The starting design is a 66-residue minibinder that lays two helices against a largely loop-built surface of an Lcl C-terminal domain-containing protein from Thiothrix.

Target sequence: MNKLAWVLTLILTPIYALANYQPCKIGLITETTPSSQFTDNQDGTVTDLKTKLIWKKCAEGQRWEASSNSCLVGDGTVIQYNWREALELANTTNSSGGFAGSVNWRLPNIKELSSIIENACYGPAINLSVFPSTPAGIFWSATPYIGGNEYAWSVRFNYGQNSMNYKYDYYFARLVRDPN

Starting binder sequence: SLLKKLRKEFYEDVTELKKEAEDEEEADIWFNKIKNIFVAQGKELGIDPKIMKKIAEEVIEEVKNQ

Predicted starting complex, target first:
Amino acid sequence: MNKLAWVLTLILTPIYALANYQPCKIGLITETTPSSQFTDNQDGTVTDLKTKLIWKKCAEGQRWEASSNSCLVGDGTVIQYNWREALELANTTNSSGGFAGSVNWRLPNIKELSSIIENACYGPAINLSVFPSTPAGIFWSATPYIGGNEYAWSVRFNYGQNSMNYKYDYYFARLVRDPN
Amino acid sequence: SLLKKLRKEFYEDVTELKKEAEDEEEADIWFNKIKNIFVAQGKELGIDPKIMKKIAEEVIEEVKNQ
Repeated sequence: MNKLAWVLTLILTPIYALANYQPCKIGLITETTPSSQFTDNQDGTVTDLKTKLIWKKCAEGQRWEASSNSCLVGDGTVIQYNWREALELANTTNSSGGFAGSVNWRLPNIKELSSIIENACYGPAINLSVFPSTPAGIFWSATPYIGGNEYAWSVRFNYGQNSMNYKYDYYFARLVRDPN
Repeated sequence: SLLKKLRKEFYEDVTELKKEAEDEEEADIWFNKIKNIFVAQGKELGIDPKIMKKIAEEVIEEVKNQ
């Protein structure tokens, strides 16, 4: 009886820990996106009370599941886009029925995308309670890089820093909208 | 001076991050993150980012060599 209970506990604990590992130093580094800053709209979106922006909870290519309020990867891959495709993604979304009752989605500019970096965490540098299953990778912004036509600004959510990246490379995207 | 105060506070943060890191690789990740935060803090205060970056790199190197 006791040995079986112990074994089951150990198996569950390691699996759970590995699936959700994200190093955070809350207490040493001030949280920049505490969960209290967001209202979960329960429709696959969150409202950022600081910026008033409304974000999709899931990265593009993931599917929001209402019953679990989680972001699912369909065929095991999260879709990546070159910069032109990322800019056009919002139009595709809006013209095909929108999302969560809205048709005014867009790719965020670099300031807006940077505003959801969580400085106290990495791997990814984002609040995973608000933006579940966010890949620890590069996300496009709508801001072109003035120093070179072939580059645009992005956020590296691996560690939470801005970078300019080659427009023809493939990275993730997350859509945002203005309040109504 | 303001720069001396900022440097001292940064040194304390770098020291604590080194103590709490599991290994040198993790420490280096945090050092780079806190360096970027320090540079951004200085920029908001009107301080040349190059000055802030130099201070951050000197402090990180100093703490790593202890």

On the binder's first helix, Glu16 and Leu17 rest against target Leu28, and Leu17 also meets target Lys25. On the second, Trp30 nestles among target Pro23, Cys24, Lys25, Ile29, Ala120, Cys121 and Tyr122, while binder Lys33 hydrogen-bonds to the backbone of target Cys121 and Tyr159. Binder Ile29 leans on target Tyr122 and Tyr159, binder Ile37 lies against target Asn119, and binder Asn32 hydrogen-bonds to target Gln161.

Every structure here is computed, and every statement about binding rests on a prediction for the interface, with nothing measured. Each candidate is compared with the parent sequence, the best design up to that point.

## Candidate 1: E16W, K33V, I37V

With E16W in the first helix and K33V and I37V in the second, the modelled interaction gets much weaker. No reliable pose emerges. Valine cannot make the hydrogen bonds that binder Lys33 offers the target backbone, which is a plausible cause, but the three substitutions cannot be judged separately.

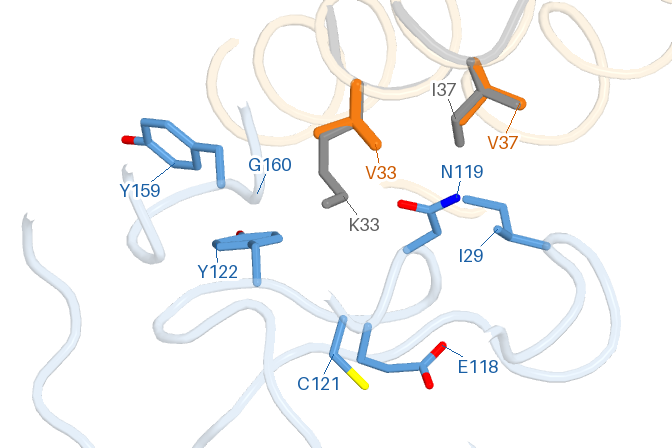
K33V and I37V near target Asn119, Cys121 and Tyr159, with the candidate laid onto the earlier pose; old side chains are gray, new ones orange and target residues blue. Each close-up shows one of several predicted models, with close polar atoms joined by dashes; the discussion ignores those that don't recur across predictions.

## Candidate 2: E20S

The first-helix substitution E20S strengthens the modelled interaction. Binder Glu20 only grazes target Lys25, whereas serine hydrogen-bonds to it through both side chain and backbone. A short polar residue apparently suits this pose, and Ser20 enters the parent sequence.

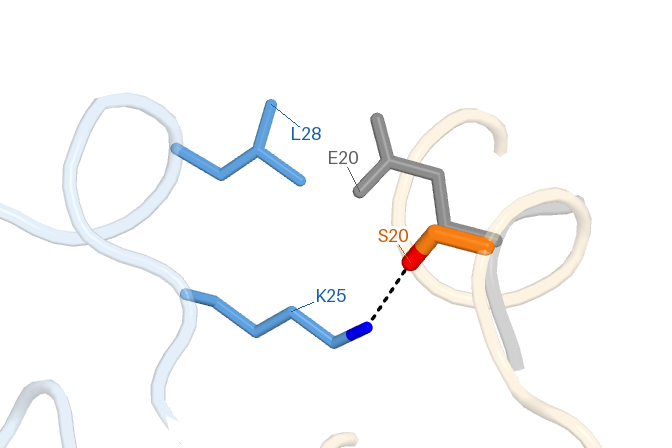
E20S beside target Lys25 and Leu28.

## Candidate 3: L17F, S20W

Combining L17F and S20W in the first helix makes the modelled interaction far weaker, and the binder can no longer be placed with confidence. In the parent sequence, Leu17 fits against target Lys25 and Leu28, and Ser20 bonds to that lysine. Two aromatic rings may overcrowd this patch, though either alone could be responsible.

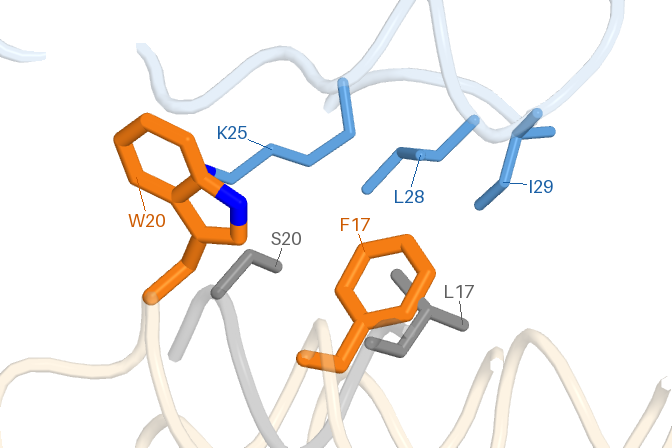
L17F and S20W with target Lys25, Leu28 and Ile29.

## Candidate 4: I37A

The modelled interaction gets stronger with I37A, in the second helix. Isoleucine lies against target Asn119, while alanine only brushes that residue and target Ile29 and Thr30. The gains appear elsewhere: binder Lys33 now contacts target Asn119 and bonds to it through its own backbone, and binder Leu17 reaches target Ile29.

Removing bulk seems to let the helix settle differently, outweighing the loss of binder Ser20's backbone bond and of Trp30's contacts with target Ala120 and Cys121. Ala37 is carried forward.

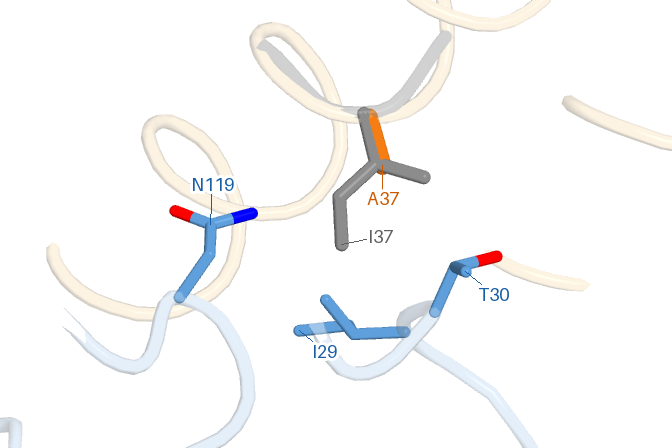
I37A near target Ile29, Thr30 and Asn119, with the old binder laid onto the new pose.

## Candidate 5: N32D

N32D leaves the modelled interaction essentially unchanged. By now this second-helix position makes only a glancing contact with target Gln161, as either asparagine or aspartate, so the added charge probably has little to act on. The parent sequence keeps Asn32.

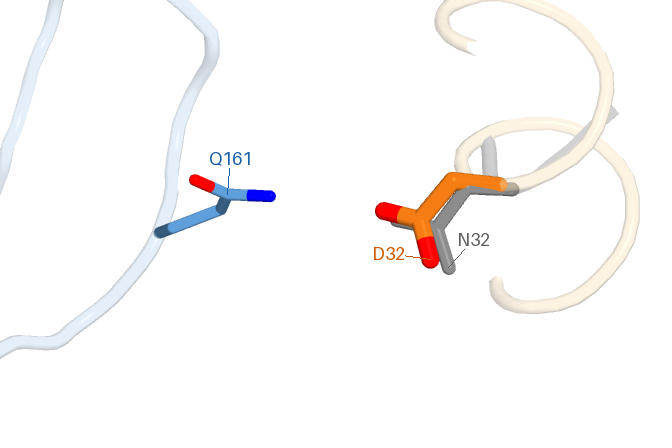
N32D next to target Gln161.

## Candidate 6: E26M, N36H

Two second-helix substitutions, E26M and N36H, together weaken the modelled interaction. Methionine rests on target Tyr122 as glutamate does, but histidine fails to keep binder Asn36's hydrogen bond to target Asn119. Binder Ile29 also slips off target Tyr122, and binder Leu17 off target Ile29. The missing bond may matter, although neither substitution is isolated.

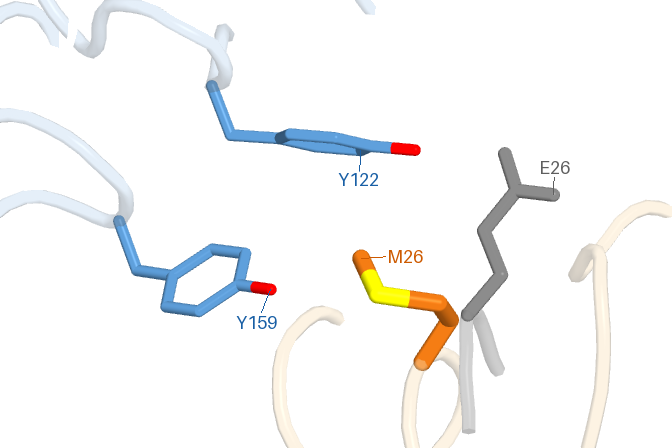
E26M with target Tyr122 and Tyr159.

## Candidate 7: I34M

When I34M is made in the second helix, the modelled interaction gets weaker. Both side chains touch target Ile29, and binder Trp30 even regains target Ala120, so the contacts do not explain the decline. The longer methionine may simply be harder to accommodate.

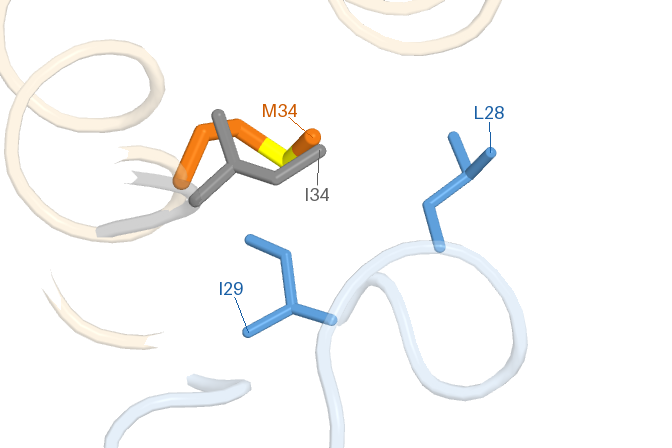
I34M beside target Leu28 and Ile29.

## Candidate 8: E26W

A much weaker modelled interaction follows from E26W. The large ring scarcely meets target Tyr122, against which glutamate sits. Binder Leu17 loses target Leu28 and Ile29, and binder Asn36 loses its hydrogen bond. A new salt bridge from binder Glu24 to target Lys25 does not compensate, and the scattered losses suggest that tryptophan disturbs the seating of both helices.

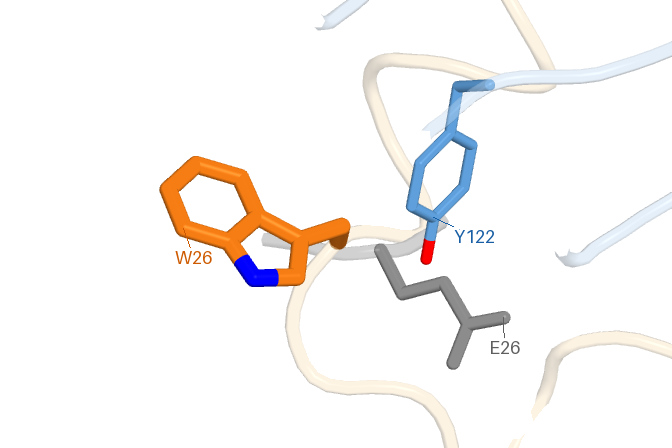
E26W next to target Tyr122.

## Candidate 9: K33M

K33M weakens the modelled interaction. The binder's lysine hydrogen-bonds to the backbone of target Asn119, Cys121 and Tyr159. Methionine occupies similar space, against target Asn119, Cys121 and Tyr122, but has no amino group to offer backbone carbonyls. Binder Asn36's hydrogen bond disappears too. Filling this site is apparently insufficient without satisfying its polar groups.

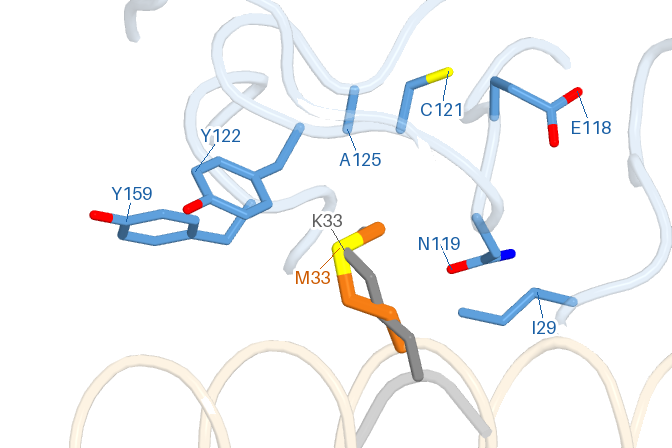
K33M among target Asn119, Cys121, Tyr122 and Tyr159.

## Candidate 10: E26L

With E26L, the modelled interaction is weaker than in the parent sequence. Leucine maintains the contact with target Tyr122, yet binder Ile29 loses that ring, binder Leu17 loses target Ile29, and binder Asn36 no longer bonds to target Asn119. The pattern resembles the candidate containing Met26, suggesting that a hydrophobic side chain here shifts the binder unhelpfully.

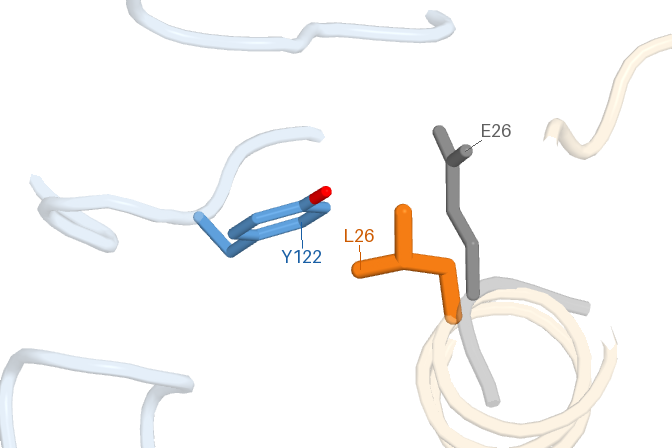
E26L against target Tyr122.

## Candidate 11: E16Y, A37V

Pairing E16Y with A37V makes the modelled interaction much weaker. Tyrosine rests on target Leu28 just as glutamate does, and valine makes fuller contact with target Ile29 than alanine. However, binder Asn36 and the backbone of binder Lys33 both lose hydrogen bonds to target Asn119. Renewed bulk at position 37 may undo the earlier settling, but the tyrosine could also contribute.

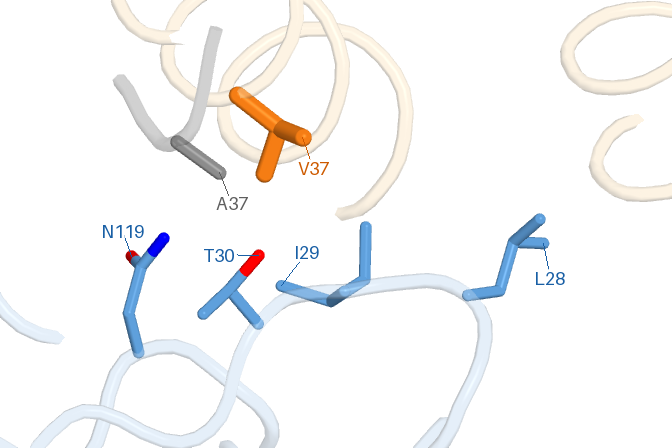
A37V near target Ile29, Thr30 and Asn119.

## Candidate 12: S20E, I34A

S20E and I34A together give a stronger modelled interaction. The restored Glu20 now forms a salt bridge with target Lys25, replacing serine's hydrogen bond, and the small Ala34 still touches target Ile29. Binder Trp30 recovers target Ala120 and Cys121, while binder Lys33 trades its bonds to target Asn119 for one to the backbone of target Glu118.

Trimming positions 34 and 37 may let glutamate engage a lysine that it originally only skimmed, though the credit cannot be divided between these two substitutions. Both join the parent sequence.

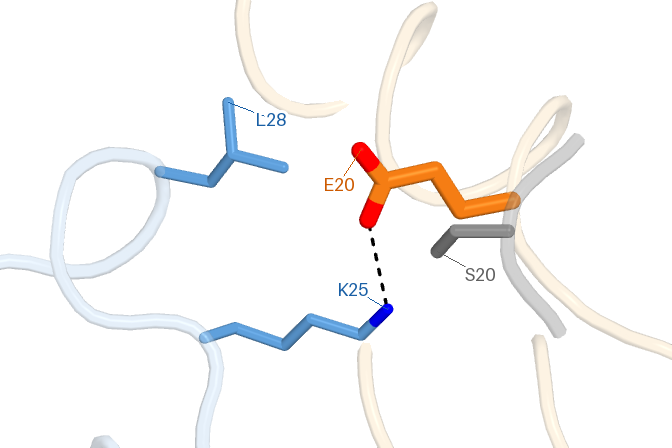
S20E beside target Lys25 and Leu28.

## Candidate 13: N32S, A40V, E44D

The modelled interaction strengthens with N32S, A40V and E44D, all in the second helix. Valine settles against target Thr32, which alanine hardly reaches. Aspartate preserves glutamate's salt bridge to target Lys50 with a shorter side chain, and binder position 32 has no steady contact before or after. Binder Lys33 gives up its bond to target Glu118. The valine's added packing is a plausible source of the gain, but it is not tested alone, and all three substitutions are retained.

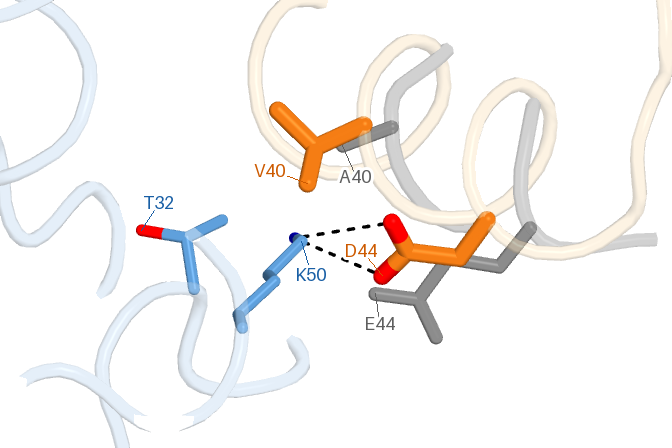
A40V and E44D with target Thr32 and Lys50.

## Candidate 14: D13F

D13F, in the first helix, sharply weakens the modelled interaction. Phenylalanine adds target Ile29 to aspartate's contact with target Leu28, and binder Lys33 regains bonds to target Asn119. Meanwhile binder Trp30, Ala34 and Val40 lose target Cys121, Ile29 and Thr32, respectively. The ring appears to gain local contact by displacing the second helix.

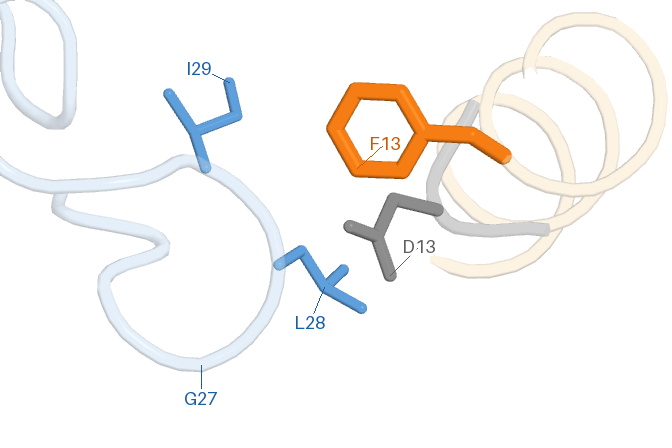
D13F near target Gly27, Leu28 and Ile29.

## Candidate 15: K33S

Under K33S the modelled interaction gets weaker. Serine merely skims target Ile29 and Asn119, losing lysine's packing and its bonds to the backbone of target Cys121 and Tyr159. Binder Trp30 also loses target Ala120 and Cys121. Taken with the methionine result, this suggests that the site needs both length and a hydrogen-bonding tip.

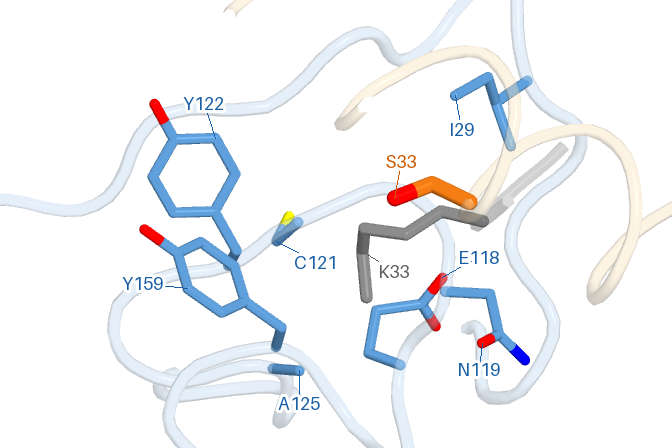
K33S among target Ile29, Asn119, Cys121 and Tyr159.

## What the predictions favor

The best design is candidate 13, which carries N32S, I34A, I37A, A40V and E44D relative to the start. Its interface is predicted with confidence, and its modelled interaction is much stronger than that of the starting design.

Final binder sequence: SLLKKLRKEFYEDVTELKKEAEDEEEADIWFSKAKNAFVVQGKDLGIDPKIMKKIAEEVIEEVKNQ

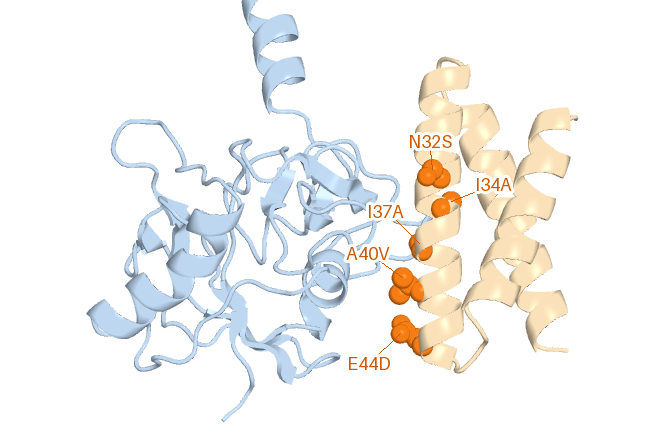
The whole final complex, with the target pale blue, the binder pale orange and side chains that differ from the start as orange spheres.

The predictions favor a binder whose second helix carries the center of the interface. Trp30, never varied here, sits between the target's Pro23 to Ile29 and Ala120 to Tyr122 stretches. Beside it, Lys33 supplies a long chain and an amino group for the target backbone. Binder Ile29 covers target Tyr122 and Tyr159, and binder Leu17 covers target Lys25, Leu28 and Ile29.

Around this center, the models prefer a small residue at binder position 37 and, less certainly, at 34. The best design also has Asn36 bonding to target Asn119, Val40 against target Thr32, and acidic residues at 20 and 44 paired with target Lys25 and Lys50. Binder position 32 appears tolerant.

The predictions argue against replacing Lys33, placing hydrophobic residues at binder position 26, or adding an aromatic ring at 13. Aromatics at 16, 17 and 20 also fare badly, though only in combinations. On this surface, added bulk often seems to cost more contact elsewhere than it gains locally.